# A minibinder along the strand edge of inorganic diphosphatase

The starting design is a 70-residue minibinder that lays its second strand beside a strand of bacterial inorganic diphosphatase, with its first helix resting on the neighbouring surface. All structures and outcomes here come from computation, not experiment.

Target sequence: MVSMFTKAIDFLGKTVSVHIDRPLHTKHPKHGWVYELNYGFVPHTKSPDREELDVYVIGVNKPVEKFAGVCVTIIHRTNDDDNKLIVVSEDQKEYY

Starting design: QKNLKLIIEIFKILPQIFPGYSEEEILKALEKLAKKLEKNKKKIKKIRLTIDGNETFIFYFLGDEEEEEQ

Predicted starting complex, target first:
Amino acid sequence: MVSMFTKAIDFLGKTVSVHIDRPLHTKHPKHGWVYELNYGFVPHTKSPDREELDVYVIGVNKPVEKFAGVCVTIIHRTNDDDNKLIVVSEDQKEYY
Amino acid sequence: QKNLKLIIEIFKILPQIFPGYSEEEILKALEKLAKKLEKNKKKIKKIRLTIDGNETFIFYFLGDEEEEEQ
């Protein structure tokens, strides 16, 4: 009844602290393509696929290792219950 | 127009998020998303899209200008 997984929807409109483990401009170690956005996760969260909740940061044109911003979009693929947060800096949220 | 910037940025990342789709399929889905976002005036916009027959995505967007004066 009570889910032990993090509900991605609870982050919509909230400030989110993000740990970036795939910084902008770094190369995917397996597939070879280059990350075009800072990609990371929200620490201490649980997704159904046993990983922390994934986050893409937009509007930041330099690689970073940590970021804090506002979640403005959630993309949920229902087939495998995969959720991605889209986070922007707080001073840019009015653009998006 | 505000949502247009966000949709453009999402388009840039969709191939990495959903690698099994052609650019044409992604573009058509984004156009449909943009039209549904324009019509949706709610504070939290929940938009369901089915891509290529069977895969379903739910997009949640913050609405703008939605006052709580129902």

Binder residues T56, I58, Y60 and L62 form backbone hydrogen bonds with target T78, H76, I74 and V72, respectively. The helix runs from target Y96 past L37 toward W33. Each mutant is compared with its parent, the best design so far.

## The helix face and the paired strand

The first mutant combines K5E and E9F in the helix with E55Q and F57K in the strand, producing far weaker predicted binding. No reliable pose emerges. The parent's E55 forms a salt bridge with target R77 and F57 lies against it, so removing an acid and adding a lysine there may be unfavorable.

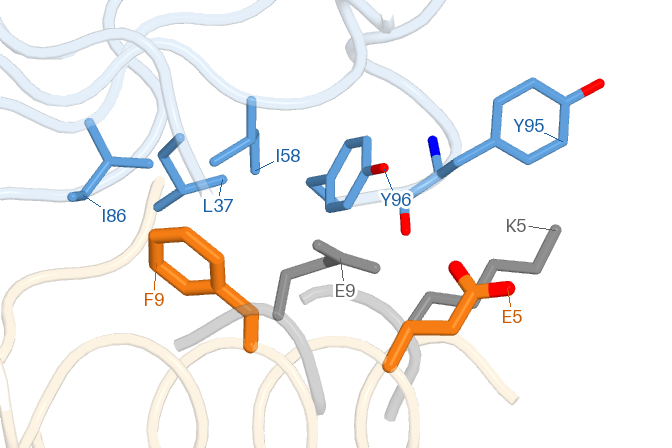
E9F and K5E near target I58 and Y96, with old side chains gray, new ones orange and target residues blue. Dashes in these pictures mark polar contacts in a single prediction; some don't hold up in repeat predictions, and the text doesn't count them.

The helix mutant E9F/I13F shows essentially unchanged predicted binding. F9 loses target I58, while F13 keeps target L37 and trades Y56 for E36. The larger rings bring no evident gain, and the parent stays.

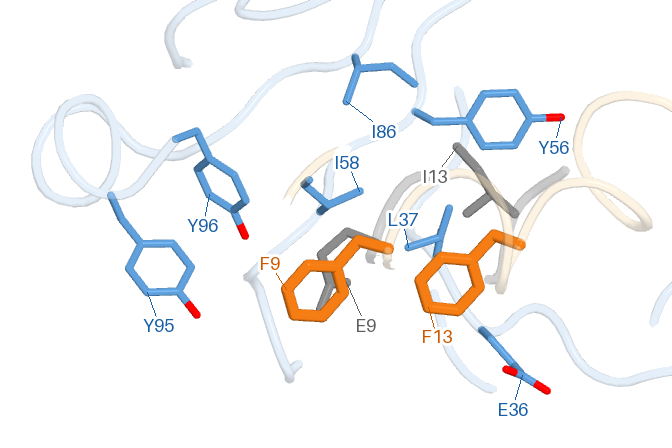
I13F and E9F near target E36, L37, Y56 and I58.

K2Y, near the binder's N terminus, and I13L together neither help nor hurt modelled binding. Y2 only grazes target Y95 and Y96, where K2 packs, while L13 exchanges target Y56 for E36 and I58. Neither is kept.

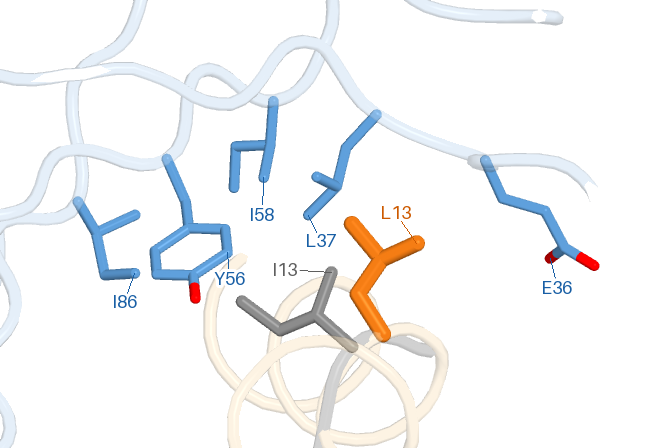
I13L among target E36, L37, Y56 and I58.

The effect of the strand substitutions F59I and L62Y is improved predicted engagement. I59 still meets target I75, and Y62 adds packing against target V72 while retaining L12, G13 and the backbone bond. Binder I10 also gains target T73, I75 and I86, perhaps because a smaller residue at 59 lets the helix settle. Both substitutions carry forward.

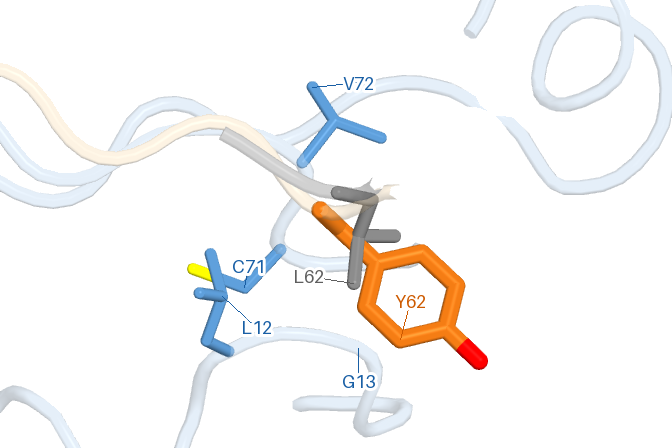
L62Y beside target L12, G13 and V72.

With L6F and L14F in the helix, predicted affinity is lower than the new parent's. F6 leaves target V72 and Y96 for T73, which binder I10 loses. F14, like the leucine, only brushes target I75. Extra bulk may disturb the helix's seating.

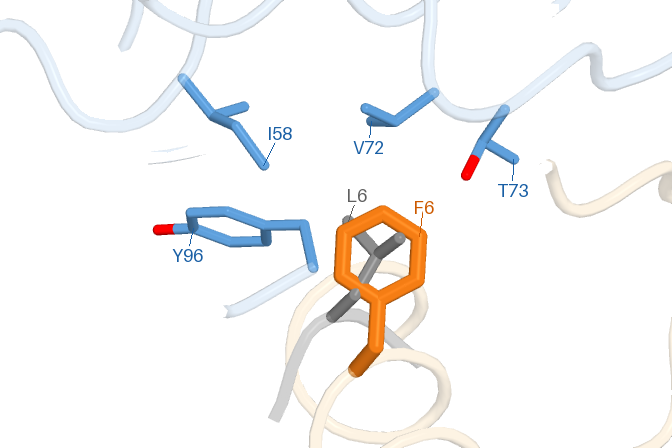
L6F near target V72, T73 and Y96.

The thing to know about K43V, in a loop, with I58T, in the strand, is that they leave the predicted interaction about the same. V43 loses a marginal contact with target Y96. T58 gives up packing against target T78 but keeps the backbone bond to H76, which may matter more.

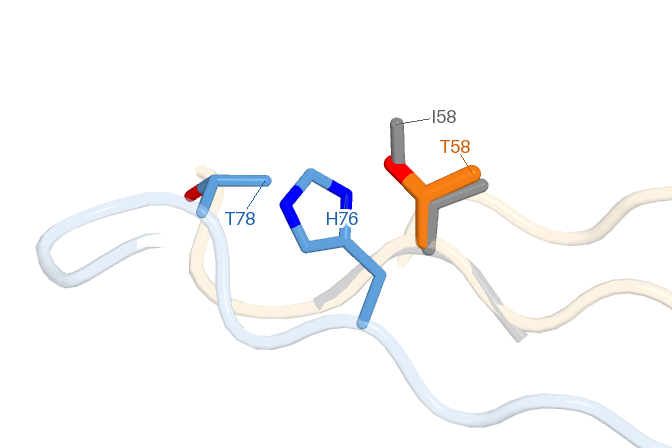
I58T beside target H76 and T78.

What I17L in the helix and F57M in the strand produce is largely unaltered predicted binding. L17 keeps target K84, loses Y56 and hydrogen-bonds to R77 through its own backbone. M57 only skims that arginine, so gains and losses may cancel.

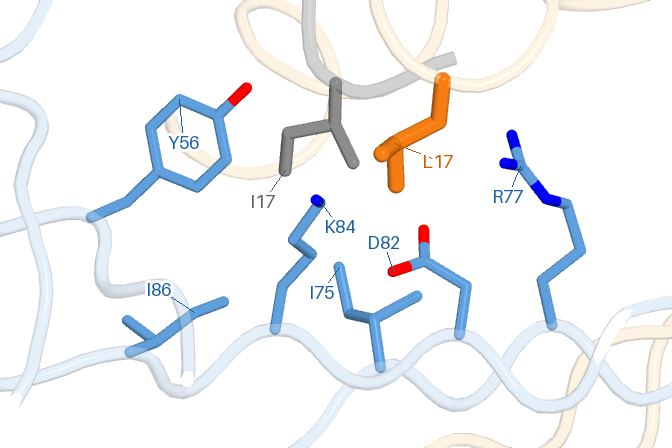
I17L near target Y56, R77 and K84.

## The strand's end and the loop after the helix

The strand mutant E55V/Y60E/F61D/Y62H shows far poorer predicted binding. V55, E60 and D61 hold no stable contacts, H62 sits against target I9 and L12, and the pose shifts, breaking binder T56's bonds to target T78. Acids probably suit this largely nonpolar patch poorly, though the four substitutions cannot be separated.

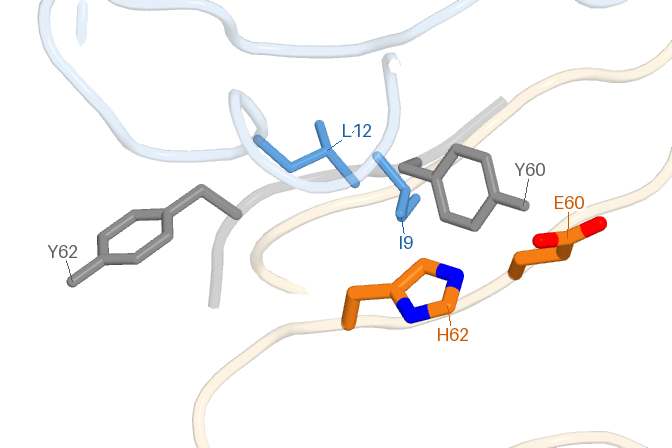
Y62H and Y60E near target I9 and L12, with the old binder superimposed on the new pose.

Evaluated together, F61N and the reversion Y62L hurt modelled binding. L62 keeps the tyrosine's contacts, while N61 replaces packing against target T73 with a hydrogen bond. Binder L6 loses target V72 and Y96, suggesting that a ring at 61 helps support the helix.

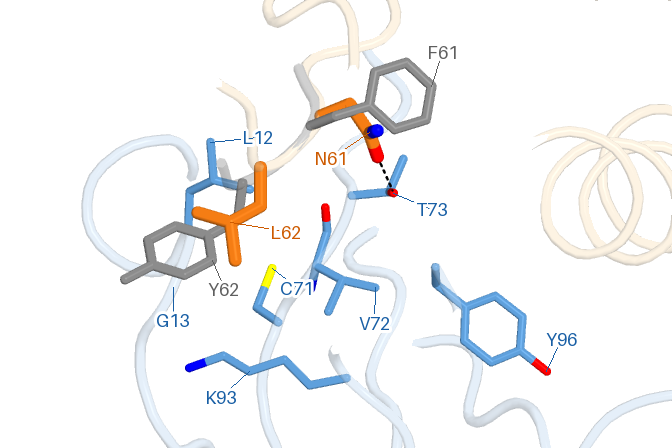
Y62L and F61N near target L12, G13, V72 and T73.

The loop substitutions K2A and F18L reduce predicted engagement. Position 2 has little contact either way, but F18, just past the helix, rests against target I75, R77 and K84, and L18 holds none of them. A broad ring plausibly covers those long side chains better.

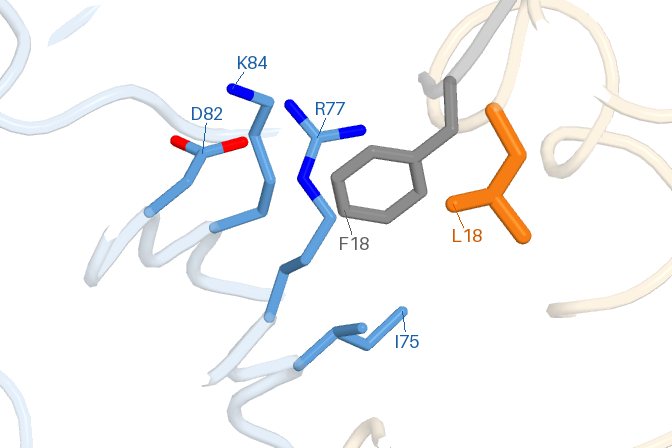
F18L near target I75, R77 and K84.

## Along the first helix

For L6Y, E9L and I17F in the helix plus I59L in the strand, predicted affinity is lower. Y6 gains contacts, including a hydrogen bond to target T73, but L9 has no lasting partner and F17 loses target K84. Both L59 and F18 also loosen from target I75, which may outweigh the gains.

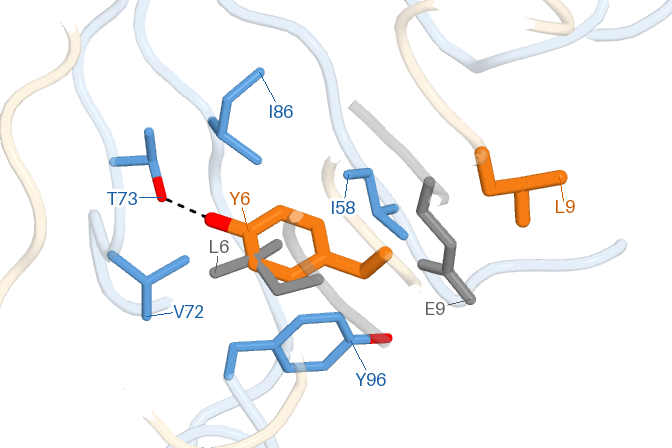
L6Y and E9L near target I58, T73, I86 and Y96.

The helix substitutions P15K and I17M strengthen the predicted interaction. Where proline has no stable contact, K15 forms a salt bridge with target E36. Flexible M17 trades target Y56 for I75, keeps K84 and bonds to R77 through its own backbone. Charge pairing and packing may both contribute, and the pair joins the parent.

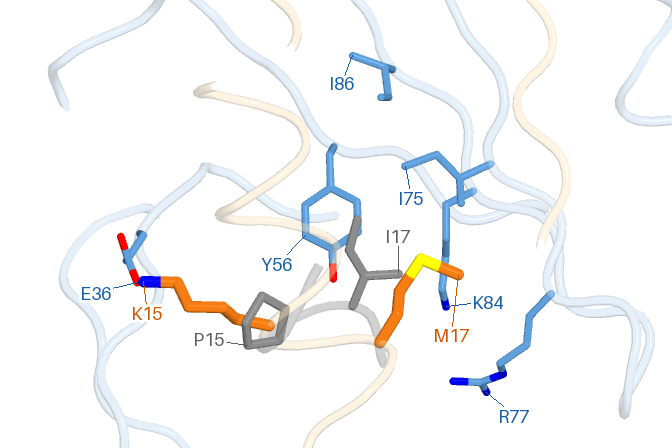
I17M and P15K near target E36, I75, R77 and K84.

Combining K2E, K5L, E9V and K12P produces weaker predicted binding. L5 and V9 preserve their contacts, but E2 slips from target Y95 and P12 loses target E36 and L37. Proline, lacking a backbone NH, may also distort the helix.

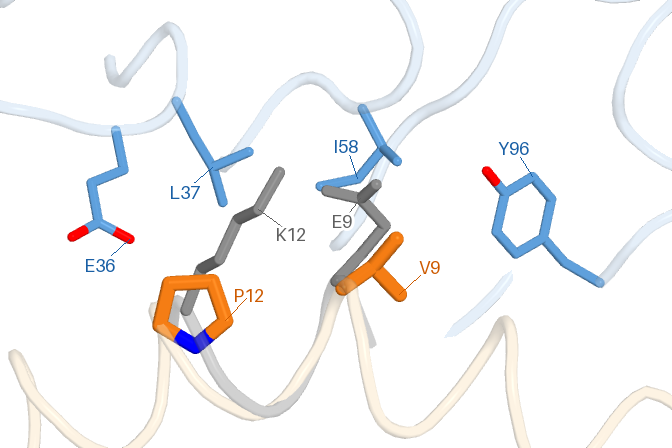
E9V and K12P near target E36, L37 and I58.

The I10V/F57E mutant shows far poorer predicted binding. In the helix, V10 packs against target I75. In the strand, E57 and E55 form backbone bonds with target H76 and T78, previously the partners of binder I58 and T56. An acid at 57 may encourage the strand to slip out of register.

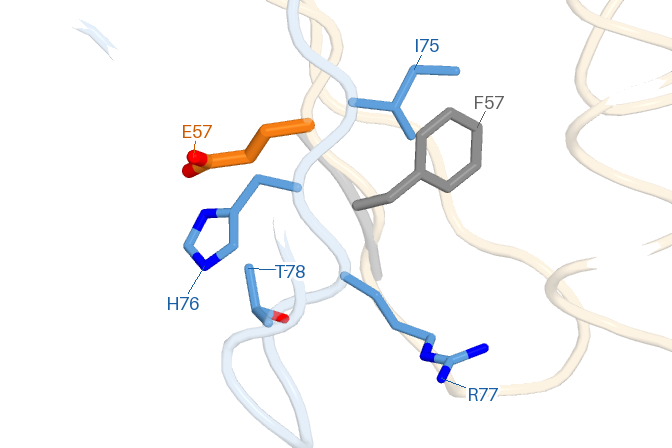
F57E beside target H76, R77 and T78.

## The target's C-terminal patch and central strand

E9N and Q16E in the helix, F61Y in the strand and D64F in the following loop together help modelled binding. N9 retains target I58, and E16 retains target W33 and a hydrogen bond to Y56. Y61 now packs against target Y96 and hydrogen-bonds to its backbone. Unlike the aspartate, F64 covers target G13, V70, V72, K93 and E94. The wider interface probably explains the gain, and all four carry forward.

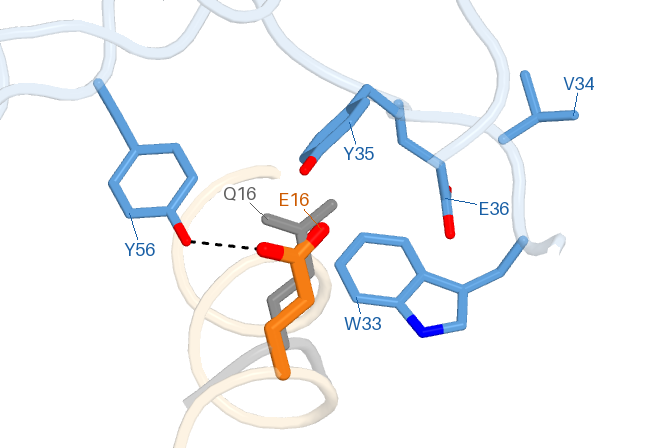
Q16E near target W33, Y35 and Y56.

With F57L in the strand and E68K in the tail, predicted engagement is comparable to the parent's. L57 sits more firmly against target I75 and R77, and K68 gains a salt bridge with target E94. Binder I10 and L14 lose target I75, however, possibly offsetting this. Neither substitution is kept.

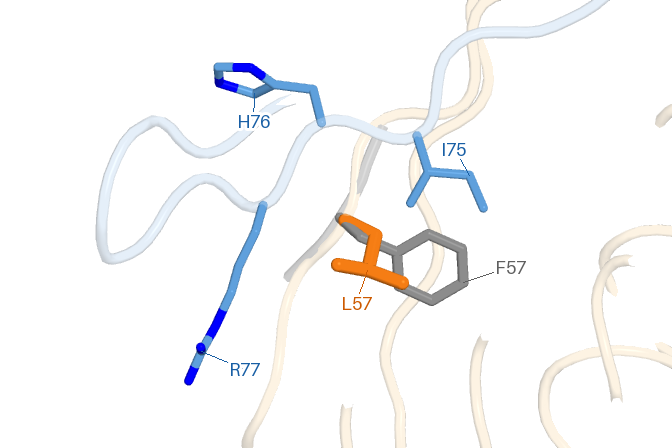
F57L beside target I75, H76 and R77.

For K5R, L30I, K32R and N40Q, predicted affinity is similar, and the parent stays. R5 adds target Y95 to its Y96 contact. The others, in the second helix and a loop, make no lasting target contact before or after.

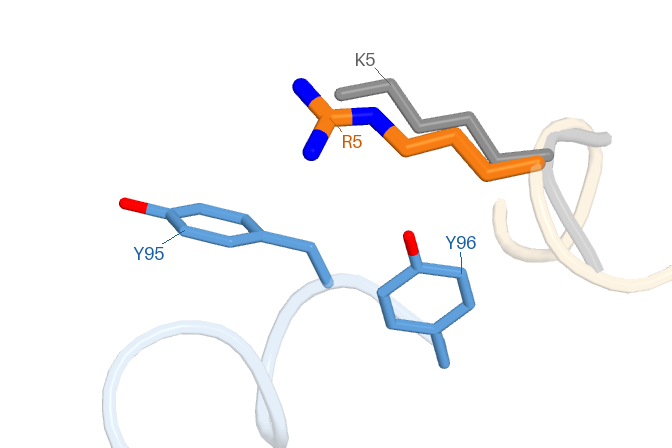
K5R beside target Y95 and Y96.

Pairing L14F with F57L weakens the predicted interaction. F14 still meets target I75 and L57 makes only glancing contacts, but binder L6, I59 and Y60 lose target Y96, I75 and L12, respectively. Both mutants containing L14F fare worse, suggesting crowding, though neither isolates it.

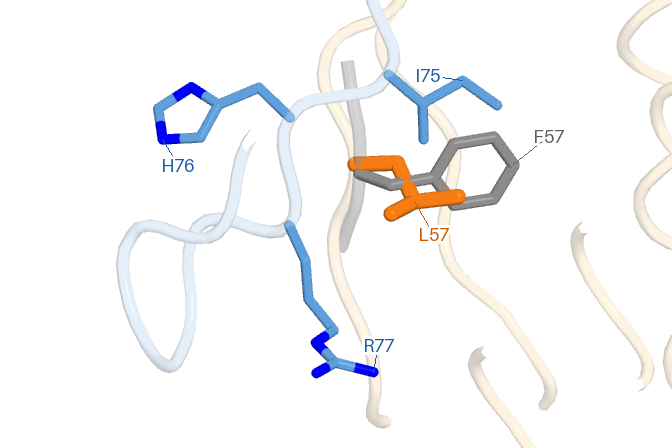
F57L with target I75, H76 and R77.

What K5R and E16W in the helix and I59Q and Y61M in the strand produce is far weaker predicted binding. R5 keeps target Y96, and W16 spreads over target W33 to Y35 but loses the Y56 bond. Q59 and M61 abandon target I75 and Y96, instead forming backbone bonds with target I74 and V72. The strand has shifted by one residue, perhaps because polar glutamine fits poorly against that nonpolar I75.

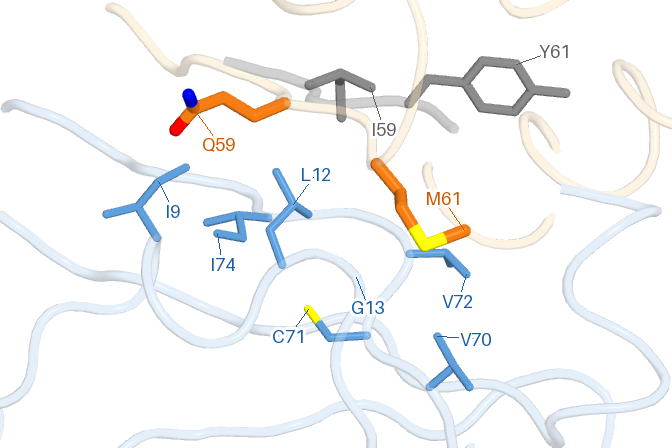
Y61M and I59Q near target L12, V72 and I74, with the old binder superimposed on the new pose.

## What this target wants

The best design carries E9N, P15K, Q16E, I17M, F59I, F61Y, L62Y and D64F. It is predicted to bind far better than the start, with a confidently modelled interface.

Final design: QKNLKLIINIFKILKEMFPGYSEEEILKALEKLAKKLEKNKKKIKKIRLTIDGNETFIIYYYGFEEEEEQ

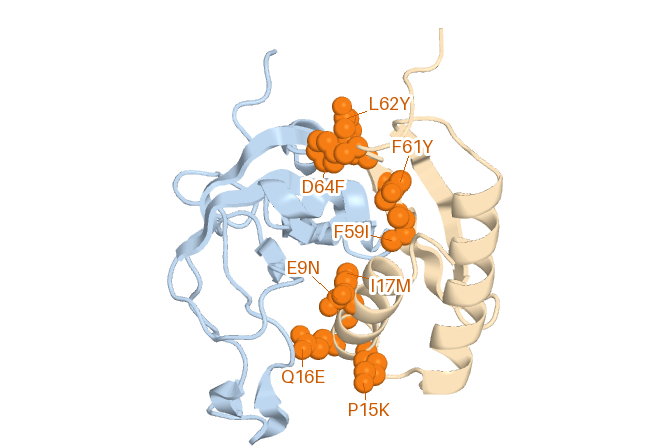
The whole final complex, with the target pale blue, the binder pale orange and side chains that differ from the start as orange spheres.

The predictions favor a strand held in register by backbone bonds from binder positions 56, 58, 60 and 62. They prefer nonpolar side chains at 57 and 59, with isoleucine at 59, and aromatics at 60, 61, 62 and 64 to cover the surface around target L12, V72 and Y96.

On the helix, they favor aliphatic residues at 10, 13 and 14 and methionine at 17 around target I75, with lysines at 12 and 15 near target E36. Just beyond, binder F18 should stay against target R77.

They disfavor aromatics at binder positions 6 and 14, proline at 12, either charge at 57, and acids or amides in place of the residues at 59 to 61. Because every mutant combines substitutions, these single-position preferences remain inferences.